User: The target is a CheY-subfamily two-component response regulator from Cyanophyceae: MSHKQILIVDDDDTVRATVEFSLEVTTNWKILTACSGKEGLSLAQSKSPDLIILDVMMPVLDGIEVLQQLRTNISTQKIPVIFLTAKTLTQEQQKLKNLGVQGIISKPFDAINLEKQICLLLDW

The starting binder is a nanobody: QLQLVESGGGLVQAGGSLRLSCTASGSASKMGWFRQGPGKEREFVAVISIMGGFTYYVDSVKGRFTISRDNAKNTLYLQMNSLKSEDTAVYYCAASDEGDASEAYWGKGTRVTVSS

Co-folded model of the target and the binder:
């Protein structure tokens, strides 16, 4: 039985809850949440999710720093990452894409179509 | 198999209030509201956990809308105050379980129209 496990890393409780509930009502995926970059790294290592949805702007350890650490650890280096960002300028988004992520989802996001966006970006 | 039935929609003037209800045929770990405005995609409004310890709202409704539930009646509520024309939408109740065999349930919706 093929069930996806998704880790959401975002320090904003509203964004995290929205993404979680949106995916729960549109998919049969298992959703894990982390409220910080540190917690996100710990869960990525211990749970080996099929995808990490990663907020870019977080305090202490931001999404770019989390991505760098994921890529230096052999147990997490191949996990697909999609950034969640409020940045709308094409040049800023291209810089994020060049960091080796599977894609970018803009905030505010389309909650009902989030699963479709993820599947398109990951070829699922 | 959970069934969800919304009620309480209608016409209201801007600045007014409405209370939506969603009666479920059983319990669910999370329940919430989505809405779809004219010509728009369905969007998240609010969610509440079964224990009521976590509630979350989209920013555009914070301070105006309050989500609550009565577990004895298996009923979800959305108290909508200070309504604006942009709140005009069909409001959908949704429910999910946190289990590995999660299932998602949707109501048919109730229409809210806010006149200016």
């Amino acid at each position: 039985m093929s069930h996806k496990q998704i880790l959401i890393v975002d320090d904003d409780d509203t964004v995290r809850a929205t993404v979680e509930f949106s995916l729960e009502v549109t998919t049969n995926w298992k959703i894990l949440t982390a409220c910080s970059g540190k917690e996100g790294l710990s869960l990525a290592q211990s749970k080996s999710p099929d995808l990490i949805i990663l907020d870019v702007m977080m305090p202490v350890l931001d999404g770019i720093e989390v991505l760098q650490q994921l890529r230096t650890n052999i147990s997490t280096q191949k996990i697909p990452v999609i950034f969640l960002t409020a940045k709308t300028l094409t040049q800023e988004q291209q810089k994020l894409k060049n960091l080796g992520v599977q894609g970018i989802i803009s905030k505010p996001f389309d909650a009902i179509n989030l699963e479709k966006q993820i599947c398109l970006l990951l070829d699922w | 198999q959970l069934q969800l039935v919304e009620s309480g929609g209608g016409l209201v003037q801007a600045g007014g209030s409405l209370r939506l209800s969603c009666t479920a045929s059983g319990s669910a770990s999370k329940m919430g509201w989505f809405r779809q405005g004219p010509g728009k995609e369905r969007e998240f409004v609010a969610v509440i956990s079964i224990m009521g310890g976590f509630t979350y709202y989209v920013d555009s409704v914070k301070g105006r809308f309050t989500i609550s539930r009565d577990n004895a009646k298996n009923t979800l509520y959305l108290q909508m105050n200070s309504l604006k024309s942009e709140d005009t939408a069909v409001y959908y109740c949704a429910a999910s379980d946190e289990g590995d065999a999660s299932e998602a349930y949707w109501g048919k919706g109730t229409r809210v129209t806010v006149s200016s």

How does it sit on the target?

Model: Every structure and outcome here is computed, not measured. Numbering runs sequentially along each chain, without an antibody scheme.

The nanobody lies against a target helix. Binder Phe34, Phe44, Val47 and Ala94 surround target Phe21, while binder Phe34, Ala94, Ala104 and Trp106 cover target Val25. Beside this hydrophobic patch, binder Lys30 forms salt bridges with target Glu20 and Glu24, and binder Ser96 hydrogen-bonds to the latter. Binder Tyr56 rests on target Asp13, Thr14 and Ala17.

User: Do histidine in place of the binder's Lys30, phenylalanine in place of Val47, isoleucine in place of Ser96 and asparagine in place of Asp100 reduce predicted binding?

Model: Yes, they are predicted to reduce it. The variant has no reliable pose. Losing the lysine's salt bridges and the serine's hydrogen bond may contribute, but the trial cannot separate the mutations.

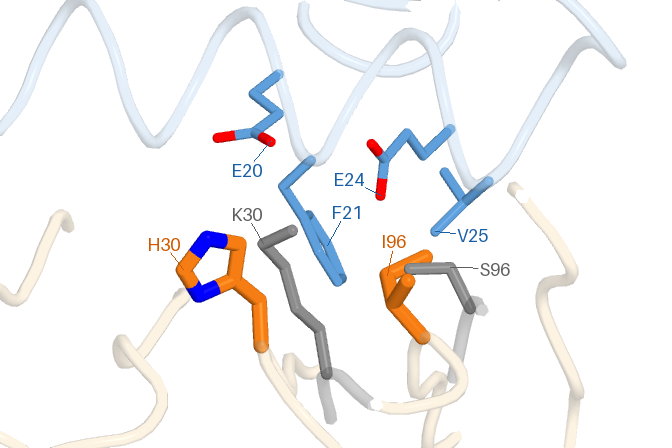
Histidine in place of Lys30 and isoleucine in place of Ser96 near target Glu20, Phe21 and Glu24, with old side chains gray, new ones orange and target residues blue. Only one of the repeated predictions is pictured each time, with dashes for its possible hydrogen bonds; the text counts only contacts that most of the models share.

User: Say whether glutamate in place of Val47, leucine in place of Tyr56, valine in place of Ser96 and leucine in place of Ser102 raise predicted binding.

Model: They don't; predicted binding falls. The binder's placement becomes uncertain, perhaps partly because glutamate brings a charge where valine met the ring of target Phe21.

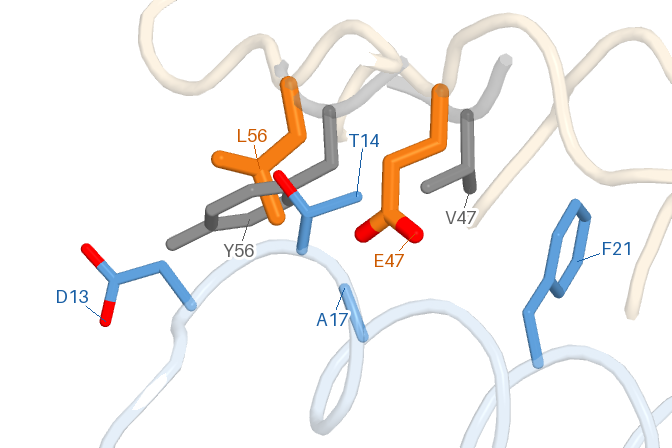
Leucine in place of Tyr56 and glutamate in place of Val47, near target Asp13, Ala17 and Phe21.

User: Does threonine in place of Ala104 sacrifice modelled binding strength?

Model: Yes, modelled strength drops sharply. Alanine fits against target Val25, whereas threonine yields no dependable pose, suggesting too little room for a branched side chain.

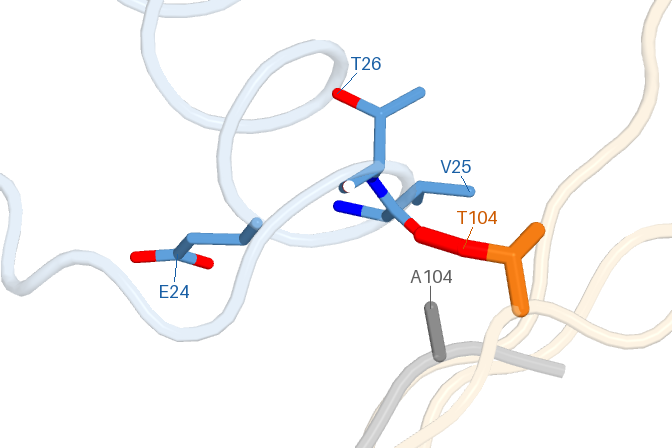
Threonine in place of Ala104, beside target Glu24, Val25 and Thr26.

User: Would a variant with isoleucine in place of Ala95 be expected to bind less well than the incumbent, still the starting design?

Model: Yes, less well, by prediction. Alanine only grazes target Phe21 and Val25, and the variant cannot be placed confidently, so contacts don't explain the loss.

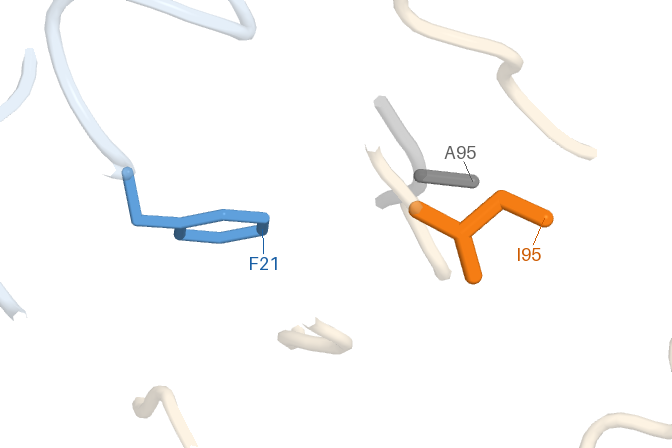
Isoleucine in place of Ala95, near target Phe21.

User: With asparagine in place of Lys30, would the modelled complex be more or less stable?

Model: Less stable, as modelled, with no clear pose. Short, neutral asparagine cannot reproduce the salt bridges to target Glu20 and Glu24, so lysine's charge and reach probably matter.

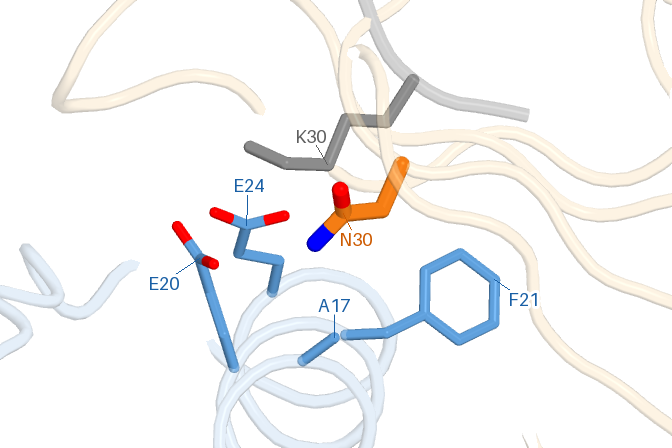
Asparagine in place of Lys30, near target Glu20, Phe21 and Glu24.

User: Does that same mutation, plus glycine in place of Val47, glutamine in place of Asp100 and leucine in place of Ala104, reduce predicted binding?

Model: Yes, predicted binding falls steeply, and no firm pose emerges. Beyond the missing lysine, glycine removes a side chain that met target Phe21, and leucine may crowd target Val25.

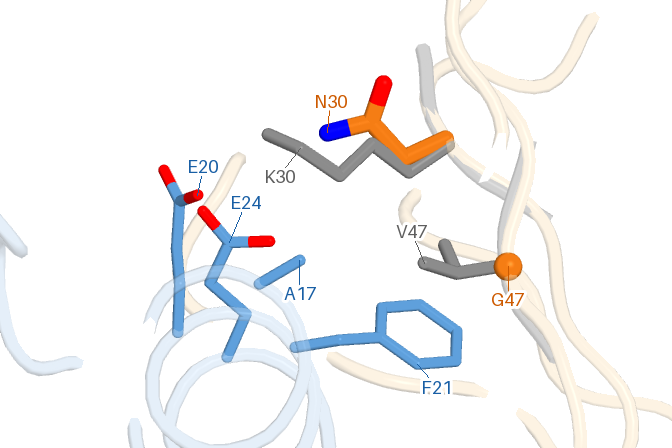
Asparagine in place of Lys30 and glycine in place of Val47, overlaid on the earlier pose near target Glu20, Phe21 and Glu24.

User: Say whether valine in place of Met31, tyrosine in place of Gly32, proline in place of Tyr56 and threonine in place of Ser96 raise computed binding.

Model: They don't; computed binding is far lower. The pose is unresolved. Tyrosine may not fit where glycine brushed target Phe21, and proline could distort its strand while removing the ring that lay on the target helix.

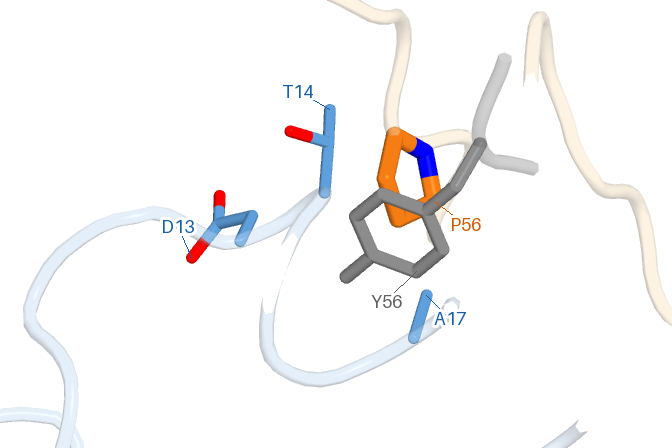
Proline in place of Tyr56, near target Asp13, Thr14 and Ala17.

User: Do asparagine in place of Lys30, leucine in place of Tyr56 and tyrosine in place of Ser102 sacrifice predicted strength?

Model: Yes, much predicted strength is sacrificed, and no trustworthy pose remains. The loss exceeds that with asparagine alone, implying an added cost from removing Tyr56's ring, enlarging the peripheral Ser102, or both.

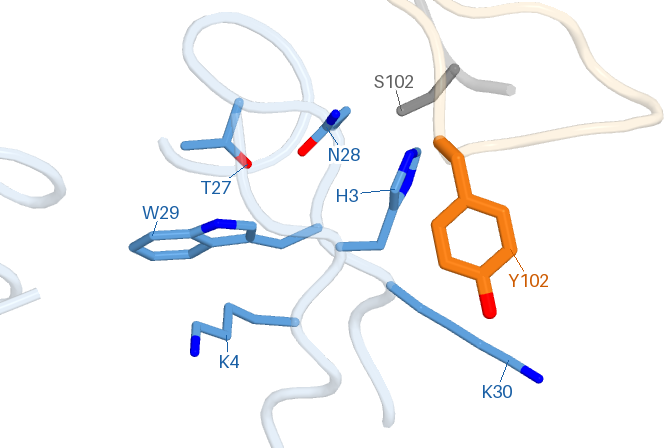
Tyrosine in place of Ser102, near target Thr27, Asn28 and Trp29.

User: Would a variant with glycine in place of Ala104 be expected to bind less well than the incumbent?

Model: No, it is expected to bind better, and becomes the incumbent. Alanine pressed on target Val25, while glycine only skims target Glu24 and Val25. Lighter contact doesn't itself explain the gain, but together with threonine's result it suggests a cramped spot.

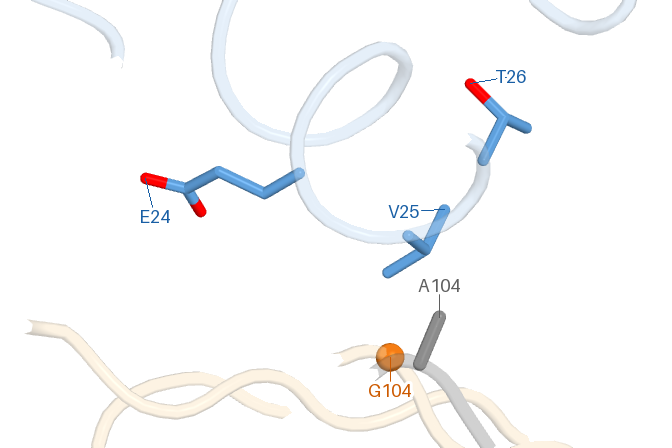
Glycine in place of Ala104, beside target Glu24, Val25 and Thr26.

User: With threonine in place of Ala28, tyrosine in place of Ser49 and valine in place of Ile50, would the modelled complex be more or less stable?

Model: Far more stable in the model, and all three carry forward. Serine had no lasting target contact, but the longer tyrosine lies against target Ala17 and hydrogen-bonds to target Glu20. Positions 28 and 50 make no steady contact before or after, so tyrosine is the likeliest contributor, though it isn't isolated.

Elsewhere, binder Lys30 gains packing against target Glu20 and Glu24, and binder Phe34 against target Ser22, while binder Ser102 loses its hold on target Glu24.

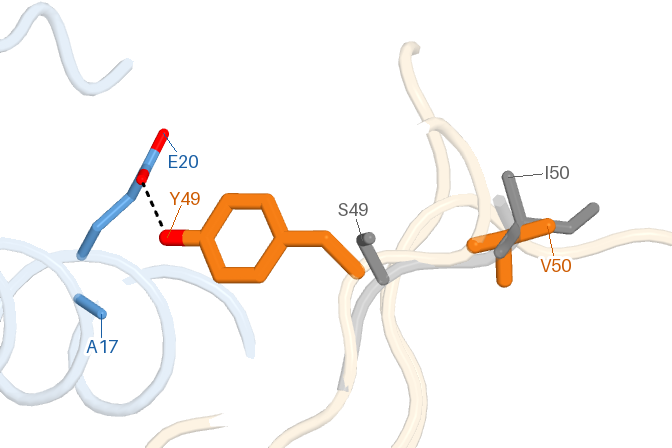
Tyrosine in place of Ser49 and valine in place of Ile50, with target Ala17 and Glu20.

User: Does serine in place of Glu103 reduce predicted binding?

Model: No, predicted binding holds, and the incumbent stays. Glutamate leaned on target Thr27, which serine hardly reaches, so that contact seems dispensable. Binder Glu41 also loses both a hydrogen bond to target Asn113 and an unfavorable approach to target Asp110, changes that may cancel.

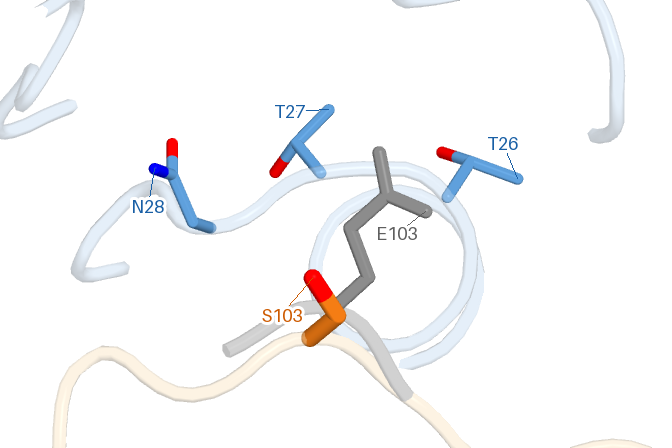
Serine in place of Glu103, near target Thr26, Thr27 and Asn28.

User: Say whether isoleucine in place of Tyr49, asparagine in place of Phe54, valine in place of Ser96 and alanine in place of Glu98 raise computed binding.

Model: They don't; computed binding is flat, so none is kept. Isoleucine gives up tyrosine's contacts, while valine trades serine's hydrogen bond for packing on target Phe21 and still touches target Glu24. Positions 54 and 98 remain without steady contact. Either the new packing compensates, or Tyr49 matters less than its contacts suggest.

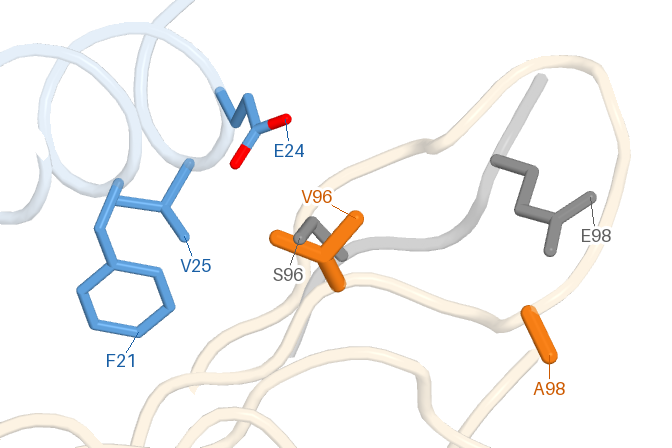
Valine in place of Ser96 and alanine in place of Glu98, with target Phe21, Glu24 and Val25.

User: Does glutamine in place of Ala94 sacrifice modelled strength?

Model: Yes, the modelled loss is large. Alanine nestles against target Phe21 and Val25, and glutamine leaves no convincing pose. It is probably too long and polar for this hydrophobic center.

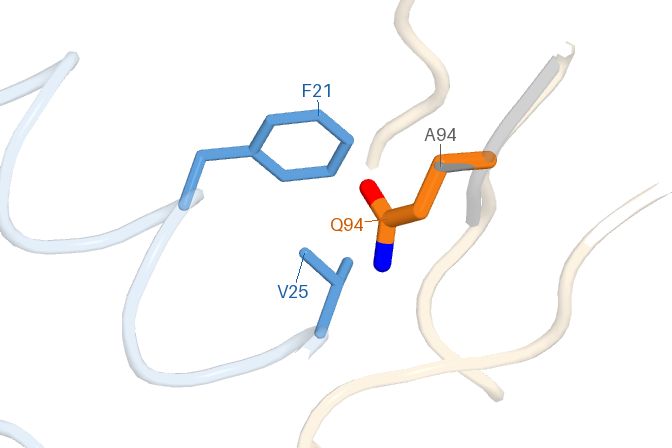
Glutamine in place of Ala94, overlaid on the earlier pose beside target Phe21 and Val25.

User: Would a variant with phenylalanine in place of Tyr49, arginine in place of Ala94, phenylalanine in place of Asp100 and tyrosine in place of Ser102 be expected to bind less well than the incumbent?

Model: Yes, it is predicted to bind far less well. Its placement is uncertain. Phenylalanine lacks the hydroxyl that bonded to target Glu20, but the isoleucine variant tolerated losing that bond. Arginine's bulk and charge beside target Phe21 and Val25 are likelier causes.

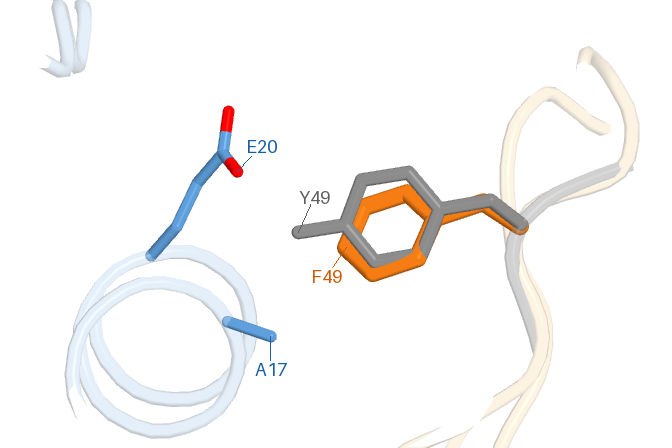
Phenylalanine in place of Tyr49, overlaid on the earlier pose near target Ala17 and Glu20.

User: With alanine in place of Met51, aspartate in place of Phe54, arginine in place of Ser96 and proline in place of Ser102, would the predicted complex be more or less stable?

Model: More stable, by prediction, making this the incumbent. Serine engaged only target Glu24. Arginine reaches further, hydrogen-bonding to the backbone of target Glu24, Thr27 and Trp29 and lying against target Glu24 and Asn28. Exposed carbonyls at a helix end suit its positive tip, which may explain the gain, though the mutations aren't separated.

Proline just brushes target Asn28, and positions 51 and 54 have no steady contact either way. Binder Tyr49 adds packing on target Glu20, while binder Tyr56 leaves target Thr14.

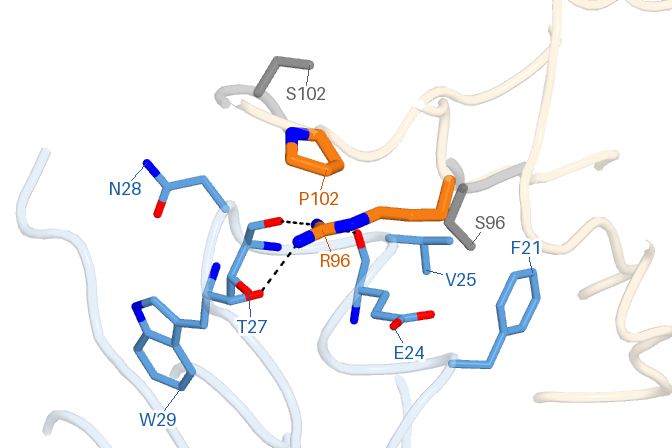
Arginine in place of Ser96 and proline in place of Ser102, near target Glu24, Thr27, Asn28 and Trp29.

User: Do isoleucine in place of Gly32, arginine in place of Tyr56, aspartate in place of Glu103 and proline in place of Gly104 reduce predicted binding?

Model: Yes, predicted binding declines. The pose shifts: isoleucine meets target Phe21 and Val25, arginine forms a salt bridge with target Glu20, and aspartate makes no lasting contact. Proline touches target Val25 and Thr26 but loses the backbone hydrogen bond that the incumbent's glycine makes with target Glu24. Binder Lys30 also loses its grip on target Glu20 and Phe21. These losses apparently outweigh the new contacts.

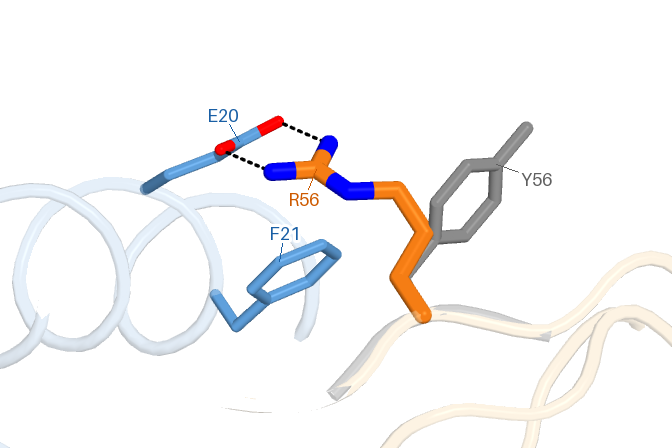
Arginine in place of Tyr56 near target Glu20 and Phe21, with the old binder overlaid on the new pose.

User: Say whether arginine in place of Gly32, arginine in place of Tyr49 and methionine in place of Gly104 raise computed binding.

Model: They don't; computed binding drops greatly, with no settled pose. Both glycines lie close to the helix, by target Phe21 and Glu24, so long side chains plausibly obstruct it. The ring against target Ala17 and Glu20 is also gone.

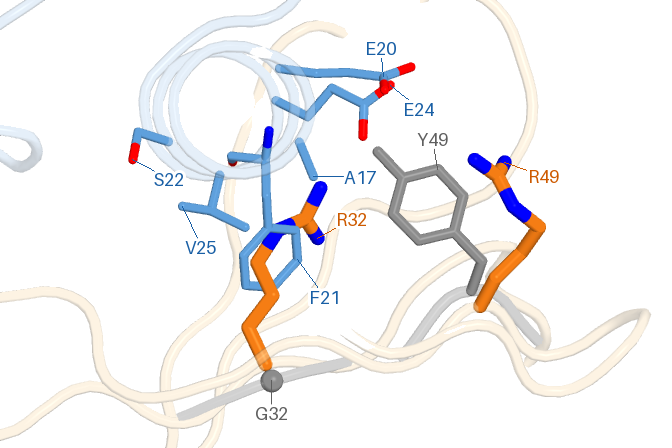
Arginine in place of both Gly32 and Tyr49, overlaid on the earlier pose near target Ala17, Glu20, Phe21 and Val25.

User: Do histidine in place of Tyr56, phenylalanine in place of Ala94, tyrosine in place of Pro102 and glutamine in place of Gly104 sacrifice predicted strength?

Model: Yes, predicted strength suffers heavily, and the binder has no reliable placement. Phenylalanine, although hydrophobic, probably overfills alanine's space against target Phe21 and Val25, and glutamine may crowd glycine's approach to target Glu24. No single mutation can be blamed.

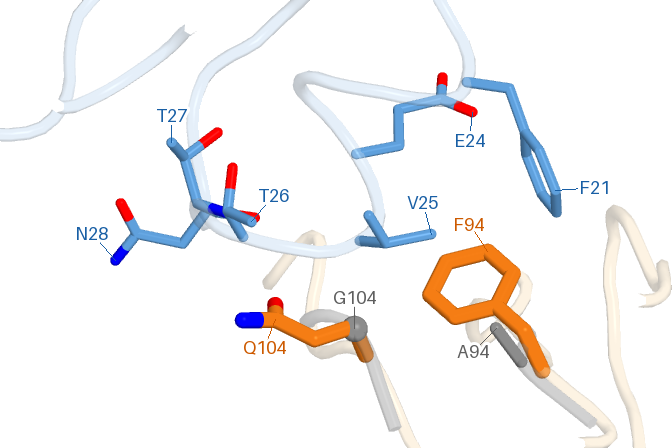
Phenylalanine in place of Ala94 and glutamine in place of Gly104, near target Phe21, Glu24 and Val25.

User: Which design is best overall?

Model: The incumbent, predicted to bind far better than the start: QLQLVESGGGLVQAGGSLRLSCTASGSTSKMGWFRQGPGKEREFVAVIYVAGGDTYYVDSVKGRFTISRDNAKNTLYLQMNSLKSEDTAVYYCAARDEGDAPEGYWGKGTRVTVSS

It carries forward Thr28, Tyr49, Val50, Ala51, Asp54, Arg96, Pro102 and Gly104, and its interface is modelled with confidence.

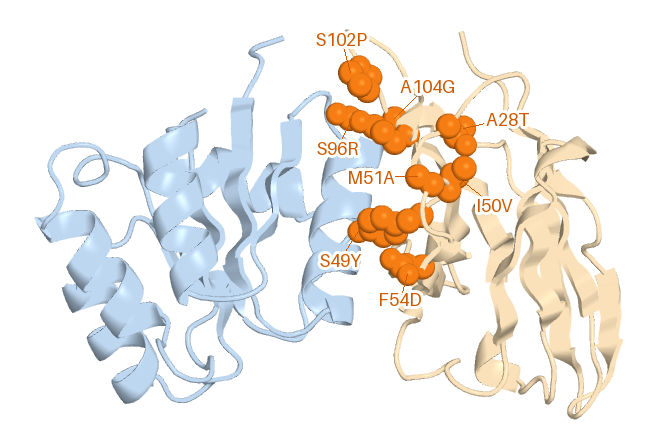
The whole final complex, with the target pale blue, the binder pale orange and side chains that differ from the start as orange spheres.

User: What does this target want from a binder?

Model: The predictions favor a snug hydrophobic cover over target Phe21 and Val25, supplied by binder Phe34, Phe44, Val47, Ala94 and Trp106. Around it, they favor a long positive side chain, binder Lys30, facing target Glu20 and Glu24, and glycine at binder position 104, where the backbones meet.

The best design also uses binder Arg96 to bond to the backbone at the helix end, and binder Tyr49 and Tyr56 to cover target Ala17. Support for these comes only from combined mutations, and Tyr49 appears replaceable in at least one combination.

The predictions disfavor removing binder Lys30 or enlarging binder positions 94, 95 and 104. Less directly, they argue against bulk at binder position 32 and charge at 47. They favor extending contacts at the rim while keeping the small residues at the center small.